Researcher: The target is an EthD domain-containing protein from Halomonadaceae, possibly just one domain of it. Its site spans helices, strands and loops, and the binder is a 64-residue minibinder.

Target: MRYLAADDSDVMFHHNLKFCKGILQSPSMMRELDPNLSGVVSRYEAVHTDREKEAVFEEVRKAHYPHIPSRMGALYLFPDLDTAIKANQRWWGGKRSLYGAIIQKGSSSFTADSKWLDCTAAEFEESAHSYFSGERTNDPCLEVIVMGTIEVSEAPVNA

Starting binder: GPLASAFSSGGKSNTVVALEREFEELDRELMTLFRRYFAGENREETARRIKAVNAKMLAVAARL

Structure prediction before any mutation:
């Protein structure tokens, strides 16, 4: 069981909750499977991305860790409820709804320490290697990136 | 991190507030278009509209 911290304003996450009975597909998988949606980006990709950092991370991934799914258009989960609660408080002031999530067959996923994303521009390449190699900081905040499909619980677990 | 809130609160200019409102309006329109698309309503035309609205969202986001 993984955990999703849903933003009520995220179109991609909430469309599938409302209309697909809790089956959520990553934007990356949606684009791969449906050519009519090529070029469509998630809310996160549109607004929240440090584009320079994410570009370096993706270049490192493509060159050295091609077996790991791209962060671009991924679904982001937490490996356990304690991590999800802590991240919710740290990043969103506890305002996100937390859903139980099960990664579906045929999906690709990778667990990494999100603390490596807290880096300066001089550190982007080194931090990307640490992230994608699975290295942990001394106070890790683990995330699970998913290219594929998840099934989320009908109701949030923190309601 | 990648799961942080899209928009911060407090201390914003009127221009930023207007852009954030435009972004949220486009996001709601995109949601309606996705509903139509997955219901099978004029899929090719609806997909073109989805891409157009999504491109506008990117343009608005780039100004934030």
């Amino acid at each position: 069981m993984r955990y999703l911290a849903a933003d009520d304003s995220d179109v991609m996450f909430h469309h599938n909750l409302k209309f697909c009975k809790g089956i959520l597909q990553s934007p990356s998988m949606m684009r791969e499977l449906d050519p009519n949606l090529s070029g469509v980006v998630s809310r996160y990709e549109a607004v929240h991305t440090d584009r320079e950092k994410e570009a370096v991370f993706e270049e490192v991934r493509k060159a050295h860790y091609p077996h790991i799914p791209s962060r671009m258009g991924a679904l982001y989960l937490f490996p356990d409820l304690d991590t999800a609660i802590k991240a919710n408080q740290r990043w969103w002031g506890g305002k996100r709804s937390l859903y139980g999530a099960i990664i579906q067959k045929g999906s690709s996923s990778f667990t990494a320490d999100s603390k490596w994303l807290d880096c300066t521009a001089a550190e982007f390449e080194e931090s990307a290697h640490s992230y994608f190699s699975g290295e942990r900081t001394n106070d890790p905040c683990l995330e699970v990136i998913v290219m594929g499909t998840i099934e989320v619980s009908e109701a949030p677990v923190n309601a | 991190g990648p799961l942080a809130s899209a928009f911060s609160s407090g201390g914003k200019s009127n221009t930023v507030v207007a852009l954030e409102r435009e972004f949220e309006e486009l996001d709601r329109e995109l949601m309606t278009l996705f509903r139509r698309y997955f219901a099978g309503e004029n899929r090719e035309e609806t997909a073109r509209r989805i891409k157009a609205v999504n491109a506008k969202m990117l343009a608005v986001a780039a100004r934030l």

How do they meet?

Modeller: Every structure and outcome here is computed, and none comes from an assay. The binder's N-terminal loop reaches the target's Y76, F78, W91 and W92, while its two helices cover M12, L37, V40, R43 and V47. This design is our first template, the best so far, on which each mutant is built.

Researcher: What does S5Y/D27S/I50V do?

Modeller: It is predicted to bind more weakly, with no reliable pose. Serine cannot keep D27's salt bridge to target R43, and valine shortens a side chain that rested on target L37 and V40. Loop residue S5 had little contact to lose.

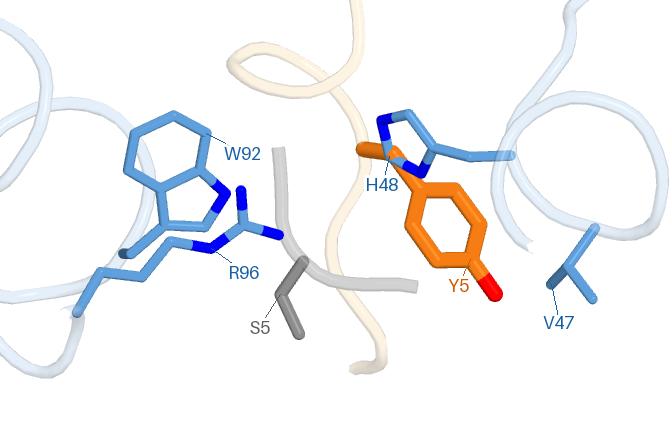
S5Y overlaid on the template's pose near target W92 and R96, with the old side chain gray, the new orange and target residues blue. Dashes in these pictures mark polar contacts in a single prediction; a bond that most other predictions lack is treated as absent in the text.

Researcher: And F23Y/E24Y/K51E?

Modeller: It comes out behind in the prediction, and its placement is uncertain. F23 lay against target R43, A46 and V47, E24 paired with R43, and K51 hydrogen-bonded to N36's backbone. Removing the acid or reversing the lysine's charge could each be responsible.

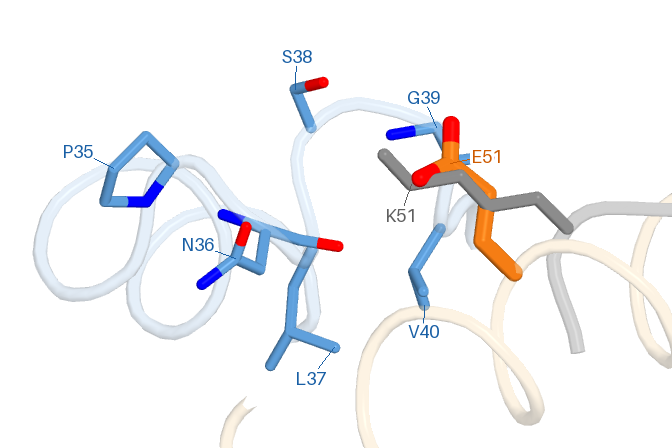
K51E beside target N36 and L37.

Researcher: What about L3D/N54F?

Modeller: This is a poorer predicted binder, without a dependable pose. Aspartate puts charge where L3 nestled among target Y76, F78, W91 and W92. Phenylalanine lacks the amide with which N54, on helix 2, bonded to target V41's backbone.

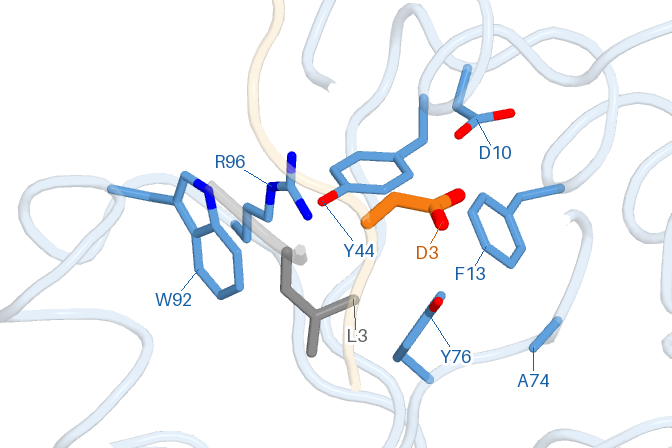
L3D overlaid on the template's pose near target Y76 and W92.

Researcher: How does E24D/Y37F fare?

Modeller: It is predicted to be damaging, and no clear pose emerges. The shorter acid may struggle to reach target R43, and phenylalanine lacks the hydroxyl Y37 offered to target D34 and N36.

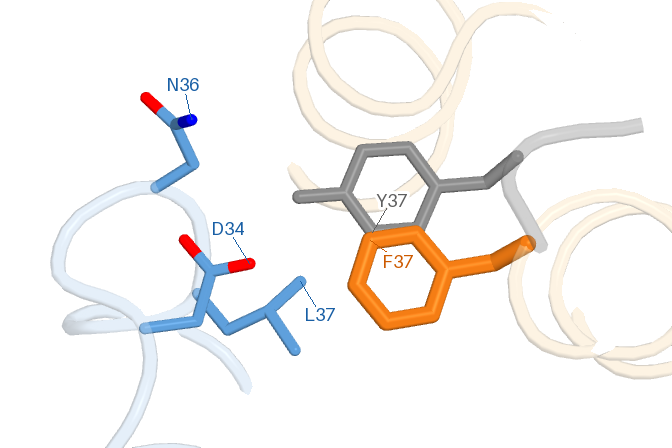
Y37F beside target D34, N36 and L37.

Researcher: And L30M/Y37I?

Modeller: It is predicted to destabilize the complex, leaving the pose unresolved. L30 had no lasting target contact, so I suspect the loss of Y37's hydrogen bonds and its ring against target L37, though neither mutation is tested alone.

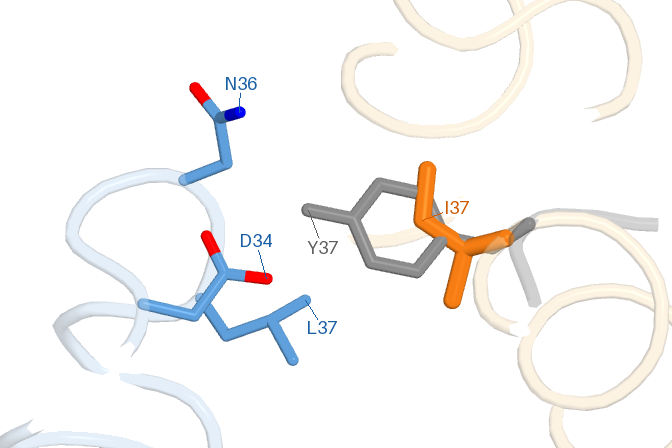
Y37I overlaid on the template's pose near target D34, N36 and L37.

Researcher: What happens with P2Q/F23Y/A47H?

Modeller: It is predicted to bind more weakly, again without a trustworthy placement. P2 touched target Y76, L117 and E143, and A47 sat against target N36. All the replacements are larger and more polar, which may not suit close packing.

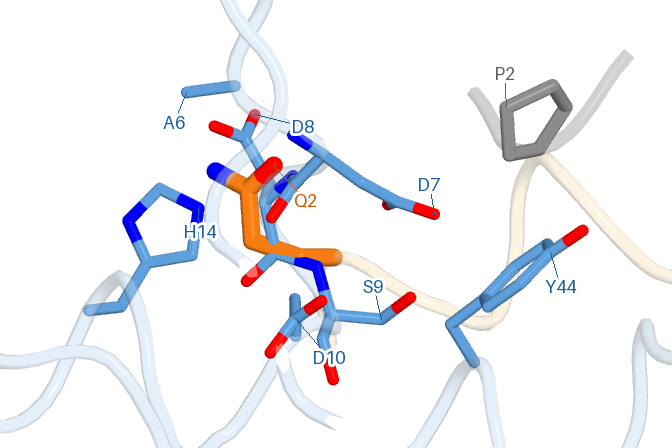
P2Q overlaid on the template's pose near target D10 and Y44.

Researcher: What about P2V/L3F?

Modeller: It is predicted to be tolerated, about level with the template, which stays. Neither new residue holds a consistent contact, although P2 and L3 both lay against target Y76. The contacts don't explain why losing that packing costs so little.

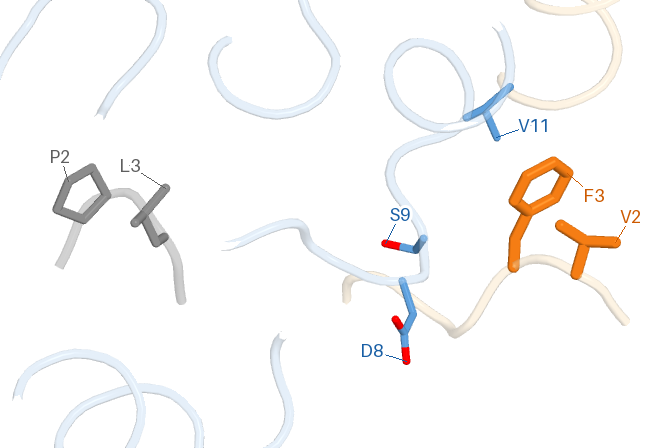
P2V/L3F near target D8, S9 and V11, with the old binder overlaid on the new pose.

Researcher: And R35V/A61G?

Modeller: It is predicted to bind more tightly and becomes the template. On helix 1, R35 only grazed target H15, whereas valine packs against it, so a compact nonpolar group may fit better. Position 61 stays marginal near target A46 and V47. The gain comes despite binder R43 losing its salt bridge to target D34.

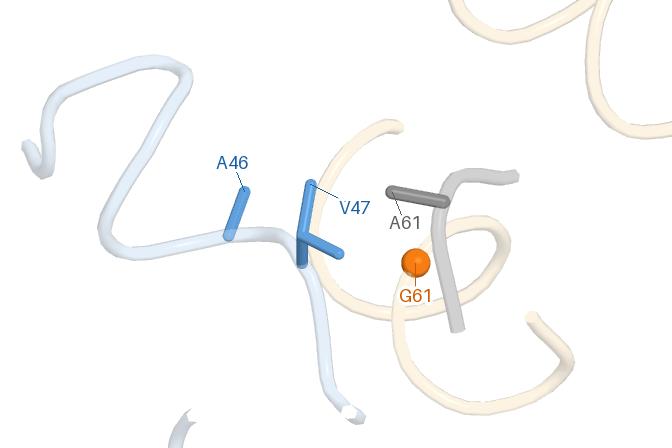
A61G beside target A46 and V47.

Researcher: How about P2K/G61S/A62P?

Modeller: It comes out behind in the prediction. P2, which in this template rests on target Y44, R71 and Y76, becomes a lysine that hardly reaches D118, and binder L3 leaves Y76 and F78. S61's new hydrogen bonds to target R51 and A46's backbone apparently don't compensate. Proline, still peripheral at 62, may also disturb the helix end.

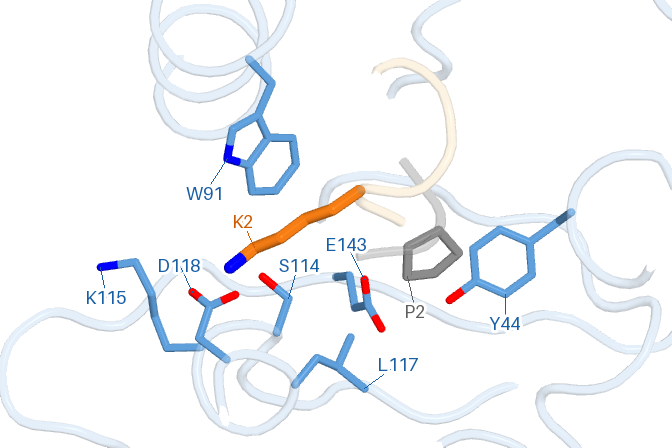
P2K near target Y44, L117 and D118.

Researcher: What does G1S/S8P/L58I give?

Modeller: A better predicted binder, and the new template. S1 only brushes target Y44, position 8 still has no stable contact, and I58 keeps target V41 but loses A46. Binder R43 regains its salt bridge to target D34. Proline may stiffen the loop, but the mutated residues' contacts offer little explanation.

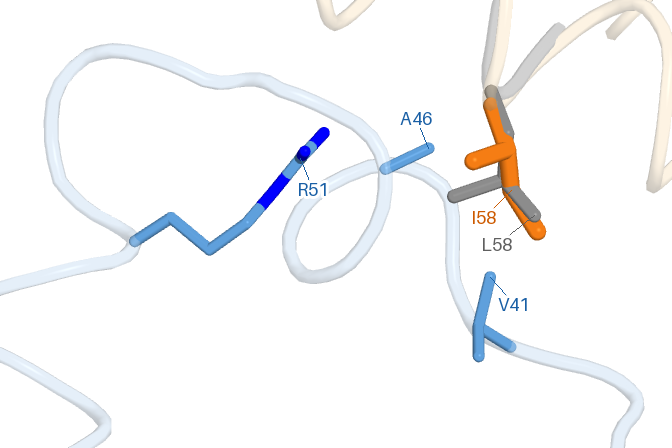
L58I beside target V41, A46 and R51.

Researcher: And S1Y/E24R?

Modeller: It is predicted to destabilize the complex. Y1 makes hydrogen bonds and settles against target Y76, F78, W91 and W92, but binder L3 loses Y76, F78 and W91, so this looks like a trade. Meanwhile, arginine at 24 gives up the salt bridge to target R43. Extra packing along helix 1 does not rescue the mutant.

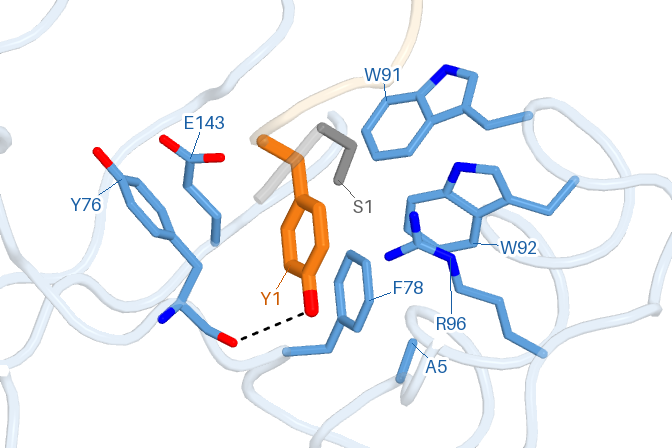
S1Y among target Y76, F78, W91 and W92, with the old binder overlaid on the new pose.

Researcher: What about A6E/A47N?

Modeller: It is predicted to bind much more weakly. A6 scarcely met the target, while E6 touches target V47 and forms a salt bridge with R43. N47 remains marginal near target N36. Elsewhere, binder F38 leaves target M12, I50 leaves L37, and binder R43 loses D34, which probably outweighs the new charge pair.

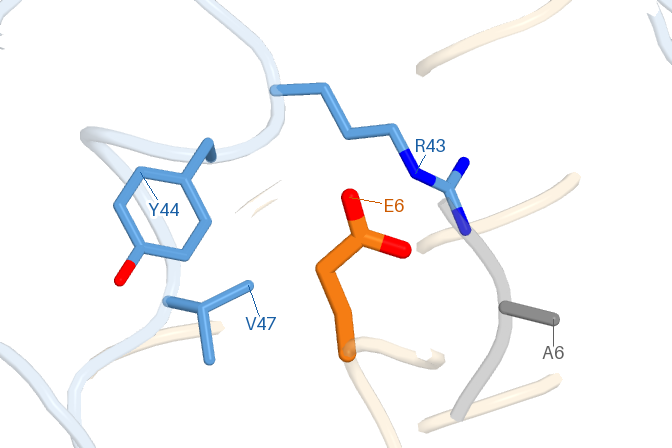
A6E near target R43, Y44 and V47, with the old binder overlaid on the new pose.

Researcher: And S5P/A6L?

Modeller: It is predicted to be advantageous and becomes the template. P5 exchanges a backbone hydrogen bond to target R43 for packing against W91 and W92, and L6 now lies on R43, Y44 and V47. Binder L3 gains target L77, and F7 gains V47. Together, the nonpolar side chains seem to seat the loop better.

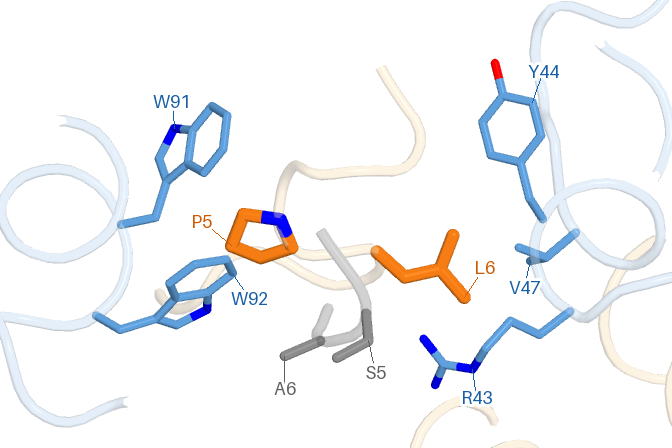
S5P/A6L near target R43, Y44, V47, W91 and W92, with the old binder overlaid on the new pose.

Researcher: How does L6E/M31D/A62M compare?

Modeller: It comes out far behind in the prediction. E6 keeps none of leucine's packing, and binder P5 and F7 lose target W92 and V47. D31 still touches target M12, as methionine did, but sits near the like-charged D10. M62 stays peripheral. Both acids plausibly contribute.

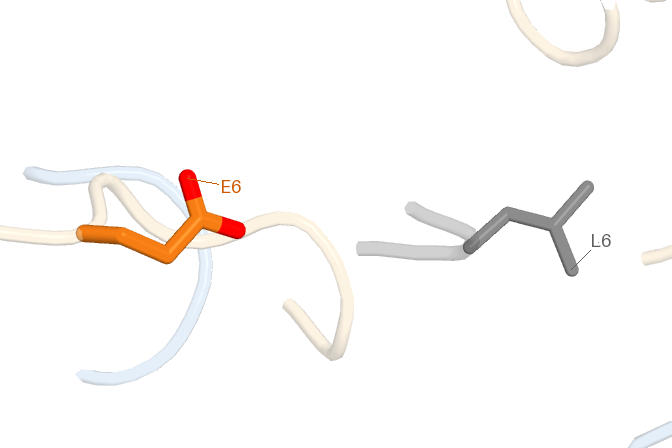
L6E with the old binder overlaid on the new pose and no target residue close enough to draw.

Researcher: What about A4R/S9E?

Modeller: Predicted binding is essentially unchanged, so the template stays. R4 keeps alanine's contact with target W91, adding a hydrogen bond to S114 and a salt bridge to D118. Binder L3 loses W91, perhaps cancelling that gain. Position 9 has no persistent contact either way.

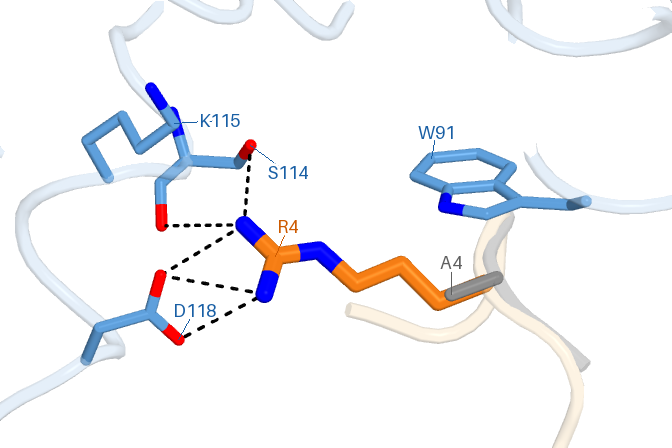
A4R beside target W91, S114 and D118.

Researcher: And F23L/I50Y/K51W?

Modeller: It is a far poorer predicted binder, with no credible pose. Leucine removes the ring that covered target R43, A46 and V47. On helix 2, tyrosine may crowd I50's place against target L37 and V40, and tryptophan lacks the amine K51 directed at N36's backbone.

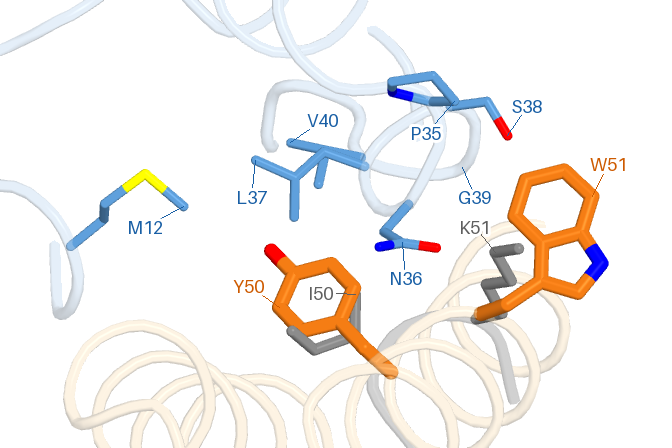
I50Y/K51W near target N36, L37 and V40.

Researcher: Which design is best overall?

Modeller: The one carrying G1S/S5P/A6L/S8P/R35V/L58I/A61G. It is predicted to bind much more tightly than the start, with a confidently modelled interface.

Final binder: SPLAPLFPSGGKSNTVVALEREFEELDRELMTLFVRYFAGENREETARRIKAVNAKMIAVGARL

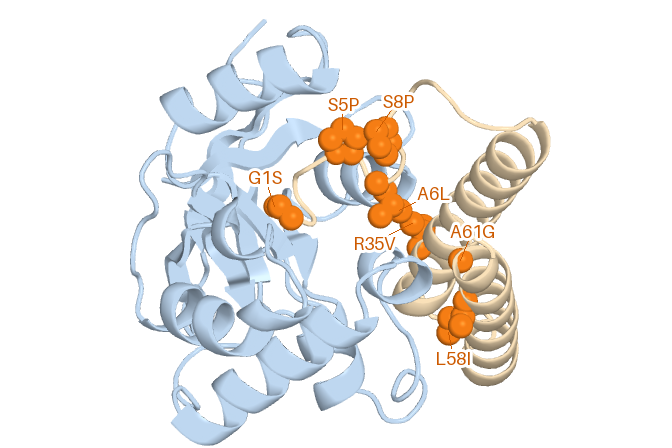
The final complex, with the target pale blue, the binder pale orange and side chains that differ from the start as orange spheres.

Researcher: So what does this target want from a binder?

Modeller: The predictions favor a nonpolar loop, with P2, L3, P5, L6 and F7 covering the target's aromatic patch and V47. On helix 1, they favor an aromatic F23, acidic E24 and D27 facing target R43, hydrophobic M31, F34, V35 and F38 around M12, H15 and L37, and Y37's hydroxyl toward D34 and N36. On helix 2, they favor aliphatic I50 and I58 against L37, V40 and V41, with K51 and N54 bonding to the target's backbone.

They disfavor acids at binder positions 3, 6 and 31, bulky aromatics at 50, 51 and 54, and new polar contacts that come at the expense of existing packing. Because every mutant combines mutations, these preferences for individual positions remain inferences.